Student: The target is a bacterial UPF0033 domain-containing protein, with this sequence: MVNLIVDAKGLACPLPIVKAKKGIDSLEAGQIMEVLTTDKGSMKDFQAWVHQTKHELIEAKEDQGVFTFTVKKRS

The starting nanobody, numbered sequentially along its chain, is: EVQLVESGGGLVQPGGSLRLSCAASGGTLRNYFVGWFRQAPGKEREFVAAILRSVGFTAYADSVKGRFTISADNSKNTAYLQMNSLKPEDTAVYYCAKFDDDVEADWGQGTLVTVSS

This is the structural model for those sequences.
């Protein structure tokens, strides 16, 4: 169950991650955020960001230039 | 209100190094994204590097990866950009920016970096 959708399509680095941080900071542990981006660096940036924040990256996919990241807040 | 002051720019030969500083006052950098951007004459401002110090996250533009390193010292409320292997294409005014929770940025006044023989 996705608790929050963050639309960052059309935004260039670092704005997708800035918006994602605001979104996940509003969640409680165990809640799930979905982030939509179009910046080509997003796959690498989100994998690194989720790893370094110790949240869980449930899914990362790309379809027709749109990246979708599903992130579960751990704490 | 956060005020950002960049320093460390100057004239350097190709292959040289400079370290830029971004000192903040009136607020902390700790839990906010801080970024470096640059603008060459006649071009749009472009992203260079960003850091979120509280979790150790960094990101770089492809054009500077392996040559530039962003860092921050929370005790000095200062972000840094170490620029190595400088090229003439790196010539620009470099700006520091702090991004708040509403994706609004506070910008510094800029520091000029000129890379020329």
């Amino acid at each position: 169950m996705v608790n929050l959708i963050v639309d960052a399509k059309g935004l260039a680095c670092p704005l997708p991650i800035v918006k994602a941080k605001k979104g996940i900071d509003s969640l409680e542990a165990g809640q799930i955020m979905e982030v939509l981006t179009t910046d080509k660096g997003s796959m690498k940036d989100f994998q690194a960001w989720v790893h370094q924040t110790k949240h869980e990256l449930i899914e990362a996919k790309e379809d027709q230039g749109v990246f979708t990241f599903t992130v579960k807040k751990r704490s | 209100e956060v005020q950002l002051v960049e320093s460390g720019g100057g004239l350097v030969q190709p292959g040289g190094s400079l370290r830029l500083s971004c000192a903040a006052s009136g607020g902390t950098l700790r839990n906010y994204f801080v970024g470096w951007f640059r603008q060459a004459p006649g071009k749009e401002r472009e992203f260079v590097a960003a850091i979120l110090r509280s979790v150790g996250f960094t990101a770089y533009a492809d054009s500077v990866k392996g040559r530039f390193t962003i860092s921050a010292d929370n005790s000095k409320n200062t972000a840094y950009l170490q620029m190595n292997s400088l090229k003439p294409e790196d010539t620009a005014v470099y700006y520091c920016a702090k991004f708040d929770d509403d994706v609004e940025a506070d910008w510094g006044q800029g520091t000029l970096v000129t890379v020329s023989s």

Tutor: All the structures and binding changes here are computed predictions, not observations.

Student: The first mutant makes the changes N31D, F33I and R53T in the nanobody. How does it do?

Tutor: Computed binding goes up, so it becomes the reference, the design we build on and compare against. In CDR1, position 31 keeps its backbone hydrogen bond to target K21. The smaller I33 retains target V18 but trades I17 and K21 for P14. Position 53 in CDR2 has no lasting contact either way. With the changes made together, none can be singled out.

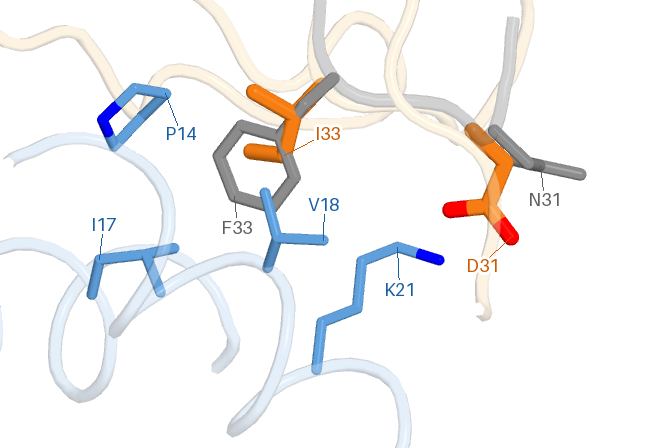
F33I and N31D near target P14, I17, V18 and K21, with old side chains in gray, new ones in orange and target residues in blue. Dashes in these pictures mark polar contacts in a single prediction; only those that persist from model to model count as bonds in the text.

Student: What about V103A in CDR3?

Tutor: Computed binding holds steady, and the reference stays. Valine rests against target V18 and K19, while alanine only grazes L15 and V18, so those valine contacts seem dispensable.

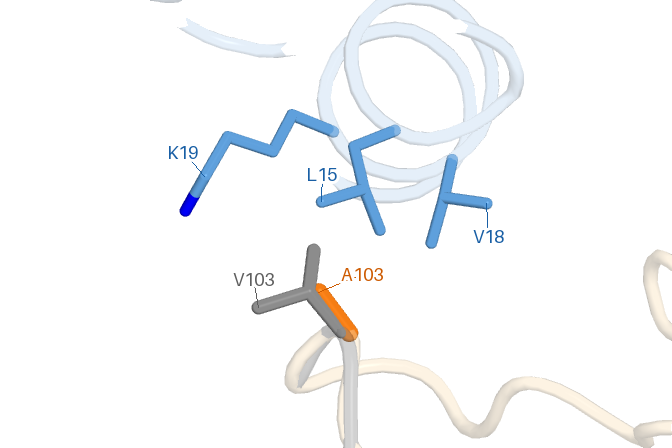
V103A beside target L15, V18 and K19.

Student: And I33S, F57Y and D100Y together?

Tutor: That is a far poorer predicted binder, with no reliable placement on the target. In the reference, I33 meets target P14 and V18, F57 in CDR2 lies across I17, D45, A48, W49 and Q52, and D100 in CDR3 skims V18. Adding polar groups to nonpolar contacts may be costly, but I can't say which change matters.

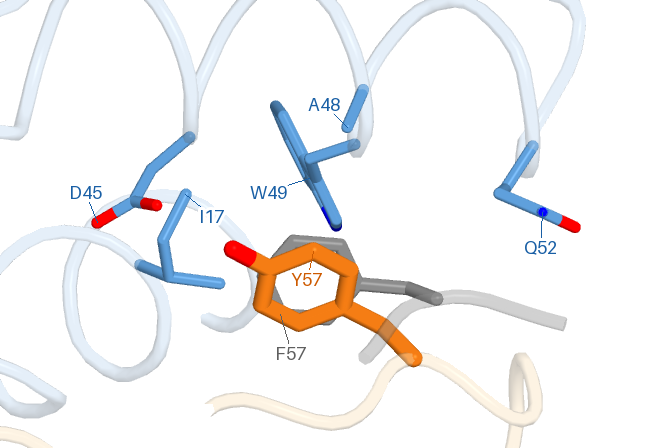
F57Y with target I17, D45, A48, W49 and Q52.

Student: What happens with D31N alone?

Tutor: The score is about level, so D31 stays. Both residues bond to target K21 through the backbone, which needs no particular side chain. The earlier gain therefore probably comes from F33I, R53T or both.

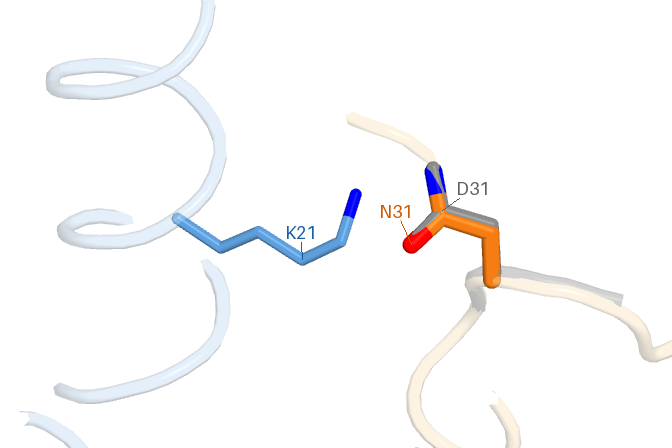
D31N next to target K21.

Student: How about A50N and L52Y in CDR2, with F99W in CDR3?

Tutor: The modelled interface deteriorates sharply. Position 50 still meets target P14, and position 99 still covers P14, L15 and V18. Y52 keeps leucine's contact with target K21 and adds W49 and T53. The contacts don't explain the drop, though all the new side chains are larger and might crowd the fit.

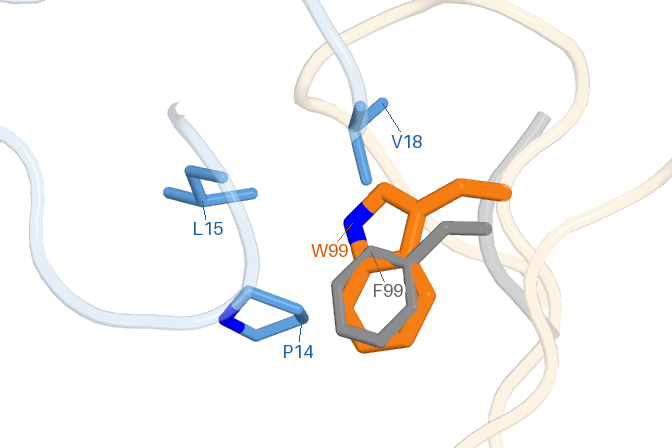
F99W against target P14, L15 and V18.

Student: What does F57R do?

Tutor: It is predicted to impair binding severely, and the complex can't be modelled with confidence. Arginine could in principle pair with target D45, but a flexible, charged chain is probably a poor substitute for a flat ring against I17, A48 and W49.

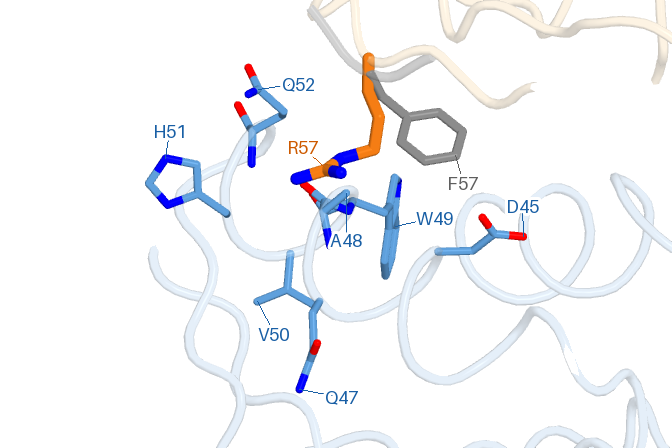
F57R, laid onto the reference's pose, with target D45, Q47, A48, W49, V50, H51 and Q52.

Student: And D100W?

Tutor: Predicted binding is essentially unchanged, and we keep the reference. Like aspartate, tryptophan only brushes target V18, so its bulk apparently goes unused. The binder's D102 gains a salt bridge to target K19, without evident net benefit.

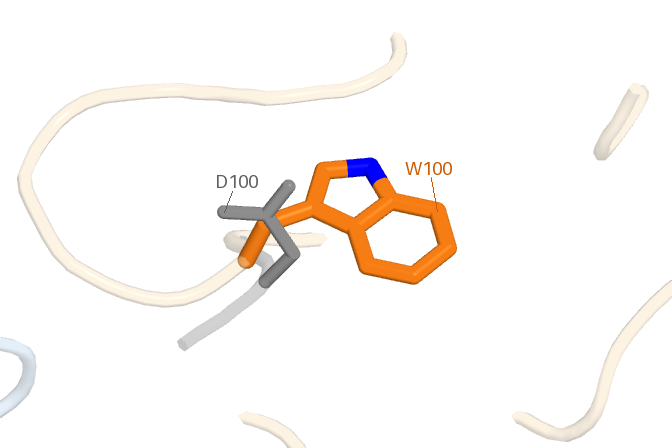
D100W, with no target residue close enough to be drawn.

Student: How does F57L fare?

Tutor: It is far inferior by the score. Leucine keeps target A48 and W49 but loses I17, D45 and Q52. Being hydrophobic seems insufficient here, and the breadth of the ring probably matters.

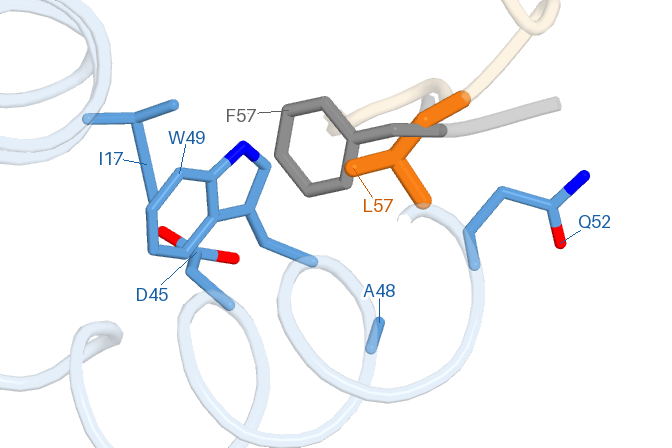
F57L among target I17, D45, A48, W49 and Q52.

Student: What about A59M in CDR2?

Tutor: The modelled interface improves greatly, and this mutant becomes the reference. Alanine hardly reaches target C13 and D45, whereas methionine settles against both, as well as P14 and I17. Its long, flexible, nonpolar chain plausibly fills space that alanine leaves empty. The binder's I33 also shifts from target P14 toward K21.

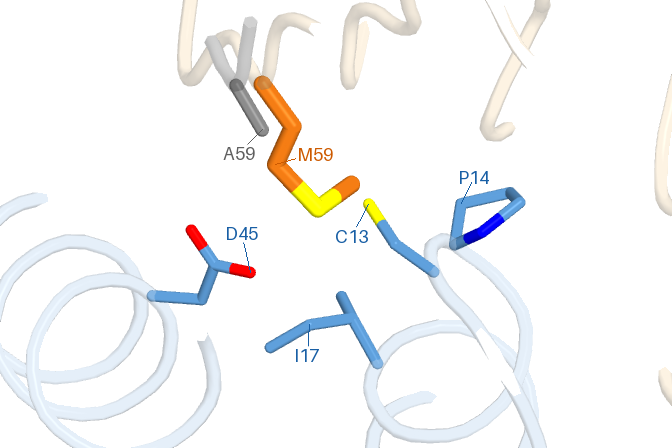
A59M with target C13, P14, I17 and D45.

Student: Suppose we combine F57P, M59A and V103A.

Tutor: Computed binding goes down steeply. P57 keeps the backbone hydrogen bond to target Q52 that F57 makes in this reference, but loses all the ring's packing. A59 gives up methionine's contacts, and position 103 stays marginal. Since V103A alone is neutral in the earlier reference, the other changes are the likelier causes.

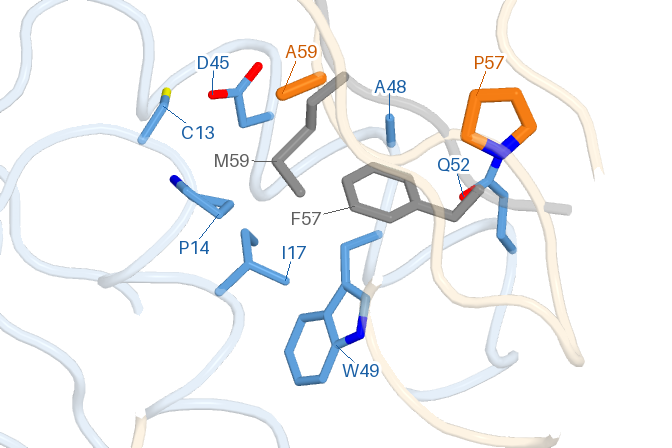
F57P and M59A with target C13, P14, I17, D45, A48, W49 and Q52.

Student: And L52P by itself?

Tutor: It is a much poorer predicted binder. Leucine leans on target K21, whose long stem offers nonpolar surface, while proline makes no persistent contact. The backbone bond from binder F57 to target Q52 also goes, so proline may be distorting CDR2.

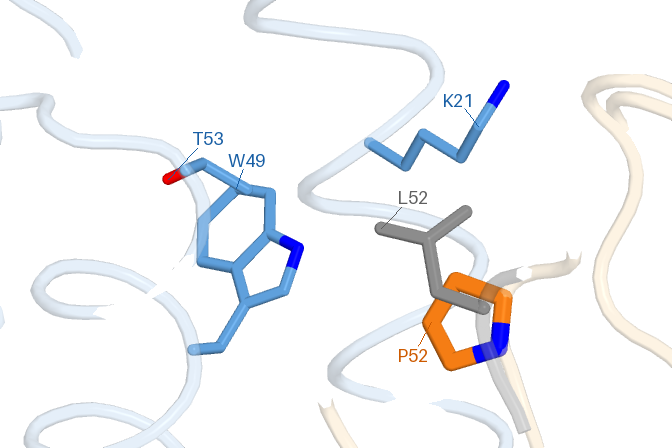
L52P near target K21, W49 and T53.

Student: What do I33E, M59R and D101H give?

Tutor: Together they are predicted to impair binding heavily. E33 keeps target V18 but exchanges I17 and K21 for P14. R59 retains target C13, I17 and D45 but loses P14. In CDR3, D101 lies against target K22 and forms a backbone hydrogen bond with it, whereas histidine scarcely reaches it. Placing charges against nonpolar surface is a plausible cost, though no change is isolated.

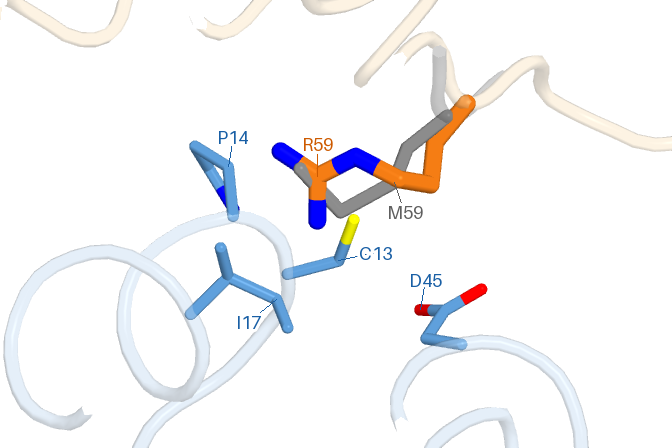
M59R beside target C13, P14, I17 and D45.

Student: What if we revert with D31N, I33F and M59A?

Tutor: That mutant is greatly inferior by the score. Position 31 keeps its bond to target K21, and F33 meets I17, V18 and K21 just as isoleucine does. The clear loss is methionine's packing, which fits its benefit alone, although I33F may contribute.

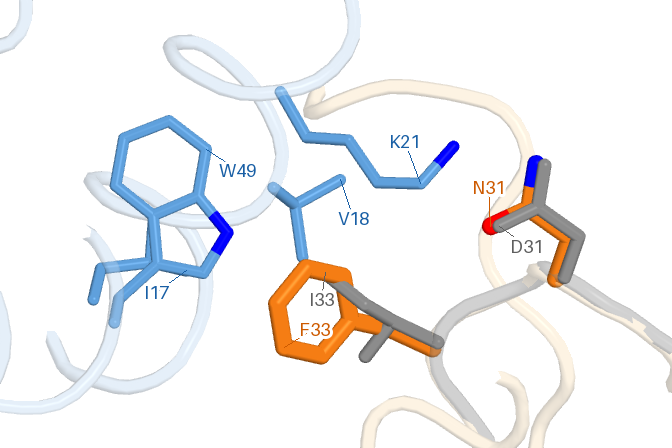
I33F and D31N with target I17, V18, K21 and W49.

Student: How does A50V do?

Tutor: Computed binding falls a long way. Valine presses on target P14, which alanine only skims in this reference, and the contacts around it rearrange. Binder L52 gains target I17 and V55 gains a backbone bond to Q52, but I33 and F57 both lose I17, and D31 loses its bond to K21. I infer that the extra bulk displaces the neighbours.

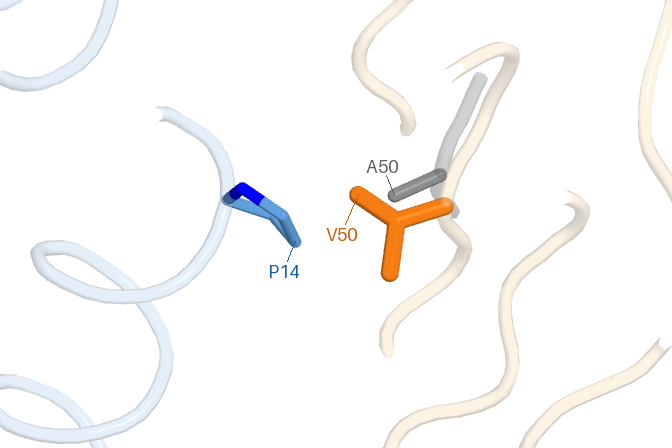
A50V against target P14.

Student: And A50Q?

Tutor: The modelled interface deteriorates badly here too. Glutamine also makes fuller contact with target P14, while binder F57 loses its backbone bond to Q52. With polar and nonpolar replacements both faring poorly, limited room is the simplest explanation.

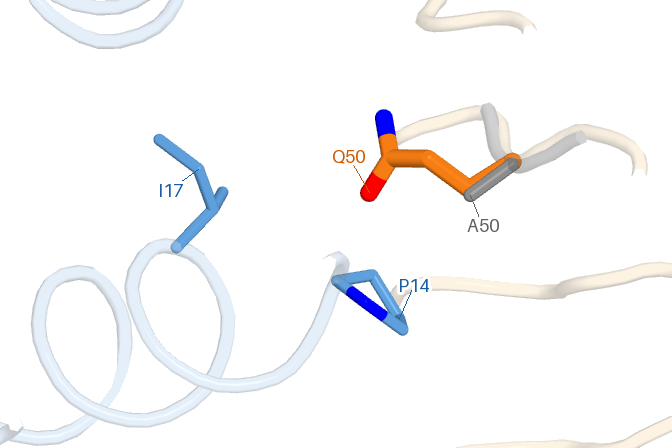
A50Q near target P14 and I17.

Student: What about L52D, M59A and D101E?

Tutor: This is a far poorer predicted binder. D52 gains a salt bridge to target K21 and a hydrogen bond to W49, and binder S54 also bonds to K21. But methionine's packing disappears, E101 lacks the backbone bond to target K22, and F57 loses its bond to Q52. The new polar contacts apparently don't compensate, though L52D can't be judged separately.

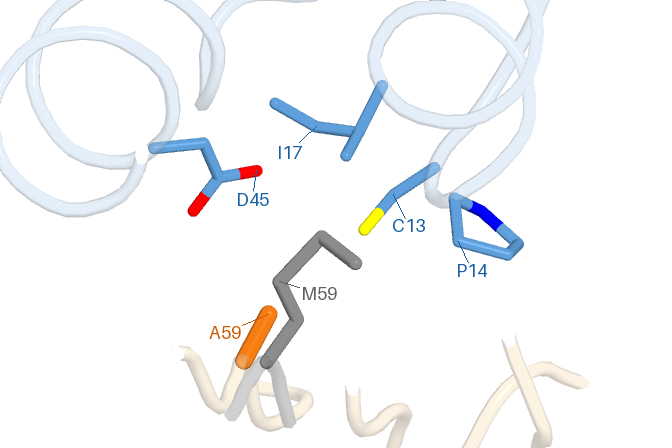
M59A with target C13, P14, I17 and D45.

Student: How does F57I compare with the reference?

Tutor: Computed binding goes down sharply. Isoleucine touches target W49 and Q52 but loses I17, D45, A48 and the backbone bond. The framework's F37 also comes away from target P14. As with leucine, a branched chain seems unable to cover what the ring does.

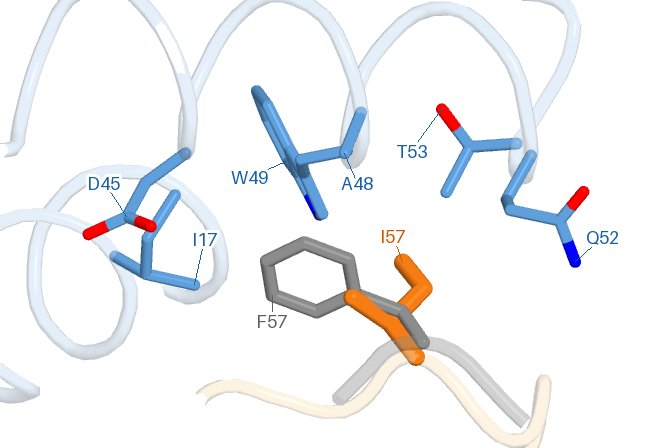
F57I among target I17, D45, A48, W49, Q52 and T53.

Student: And V55S and G56T in CDR2, with D101E?

Tutor: They are predicted to impair binding, though more moderately. Position 55 stays at the fringe, and T56 gains a hydrogen bond to target Q52, which glycine just brushes. E101 still touches target K22 but without the backbone bond, and binder I33 loses K21. Those losses may outweigh the new bond, but the changes can't be separated.

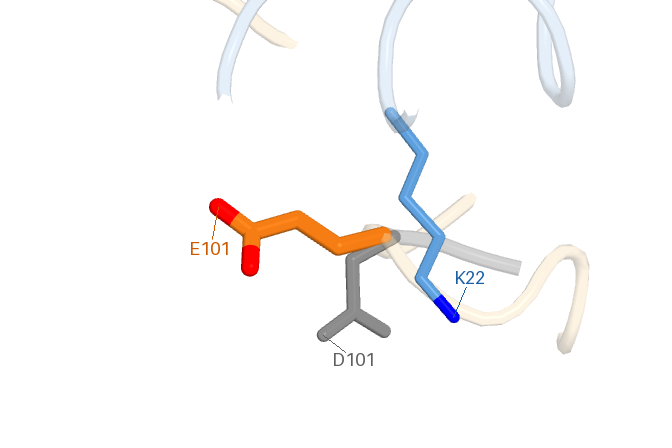
D101E next to target K22.

Student: What does G56N do?

Tutor: The score hardly moves, so the reference stays. Asparagine, like glycine, makes only glancing contact with target Q52. Binder F57 loses its backbone bond to Q52, which suggests that this bond alone doesn't explain the large drops in other mutants.

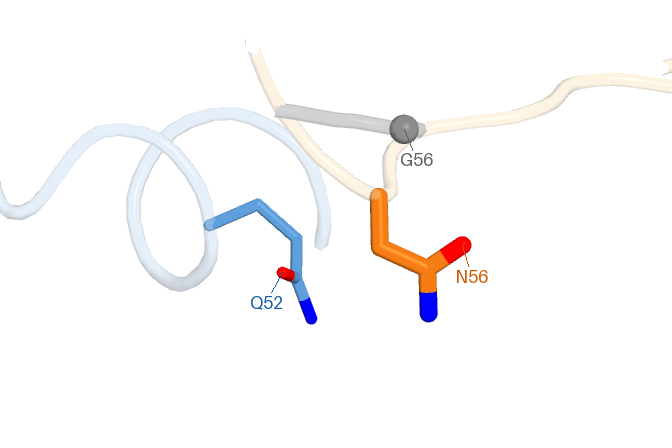
G56N beside target Q52.

Student: Which design is best overall?

Tutor: The one carrying N31D, F33I, R53T and A59M. It is a far better predicted binder than the start, with a confidently modelled interface. Its sequence is: EVQLVESGGGLVQPGGSLRLSCAASGGTLRDYIVGWFRQAPGKEREFVAAILTSVGFTMYADSVKGRFTISADNSKNTAYLQMNSLKPEDTAVYYCAKFDDDVEADWGQGTLVTVSS

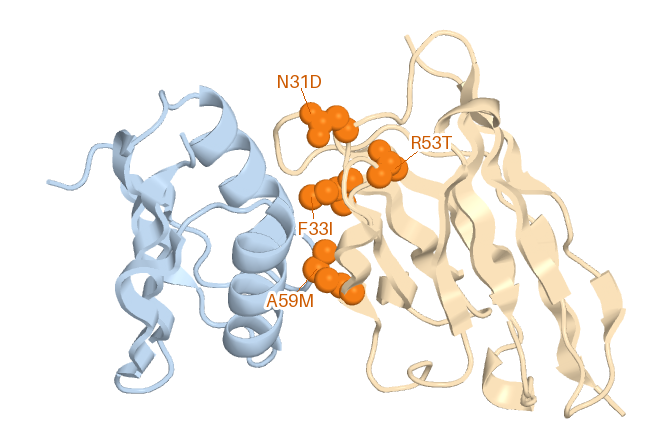
The whole final complex, with the target in pale blue, the binder in pale orange and side chains that differ from the start as orange spheres.

Student: So what does this target want from a binder?

Tutor: The predictions favor close, mostly nonpolar packing. They favor phenylalanine at binder position 57, spanning target I17, D45, A48, W49 and Q52, and methionine at 59, reaching C13, P14, I17 and D45. Position 50 does best with a small alanine, and leucine suits 52, against target K21. Binder I33, F37, F47 and F99 complete the hydrophobic cover over target P14 and its neighbouring helix, though their individual contributions aren't isolated. Binder D31 and D101 add backbone hydrogen bonds to target K21 and K22, with asparagine serving equally at 31. Positions 56, 100 and 103 tolerate the single changes tried.

The predictions argue against enlarging 50, putting proline at 52, replacing the ring at 57 or shrinking 59, and against counting on extra polar bonds to make up for lost packing.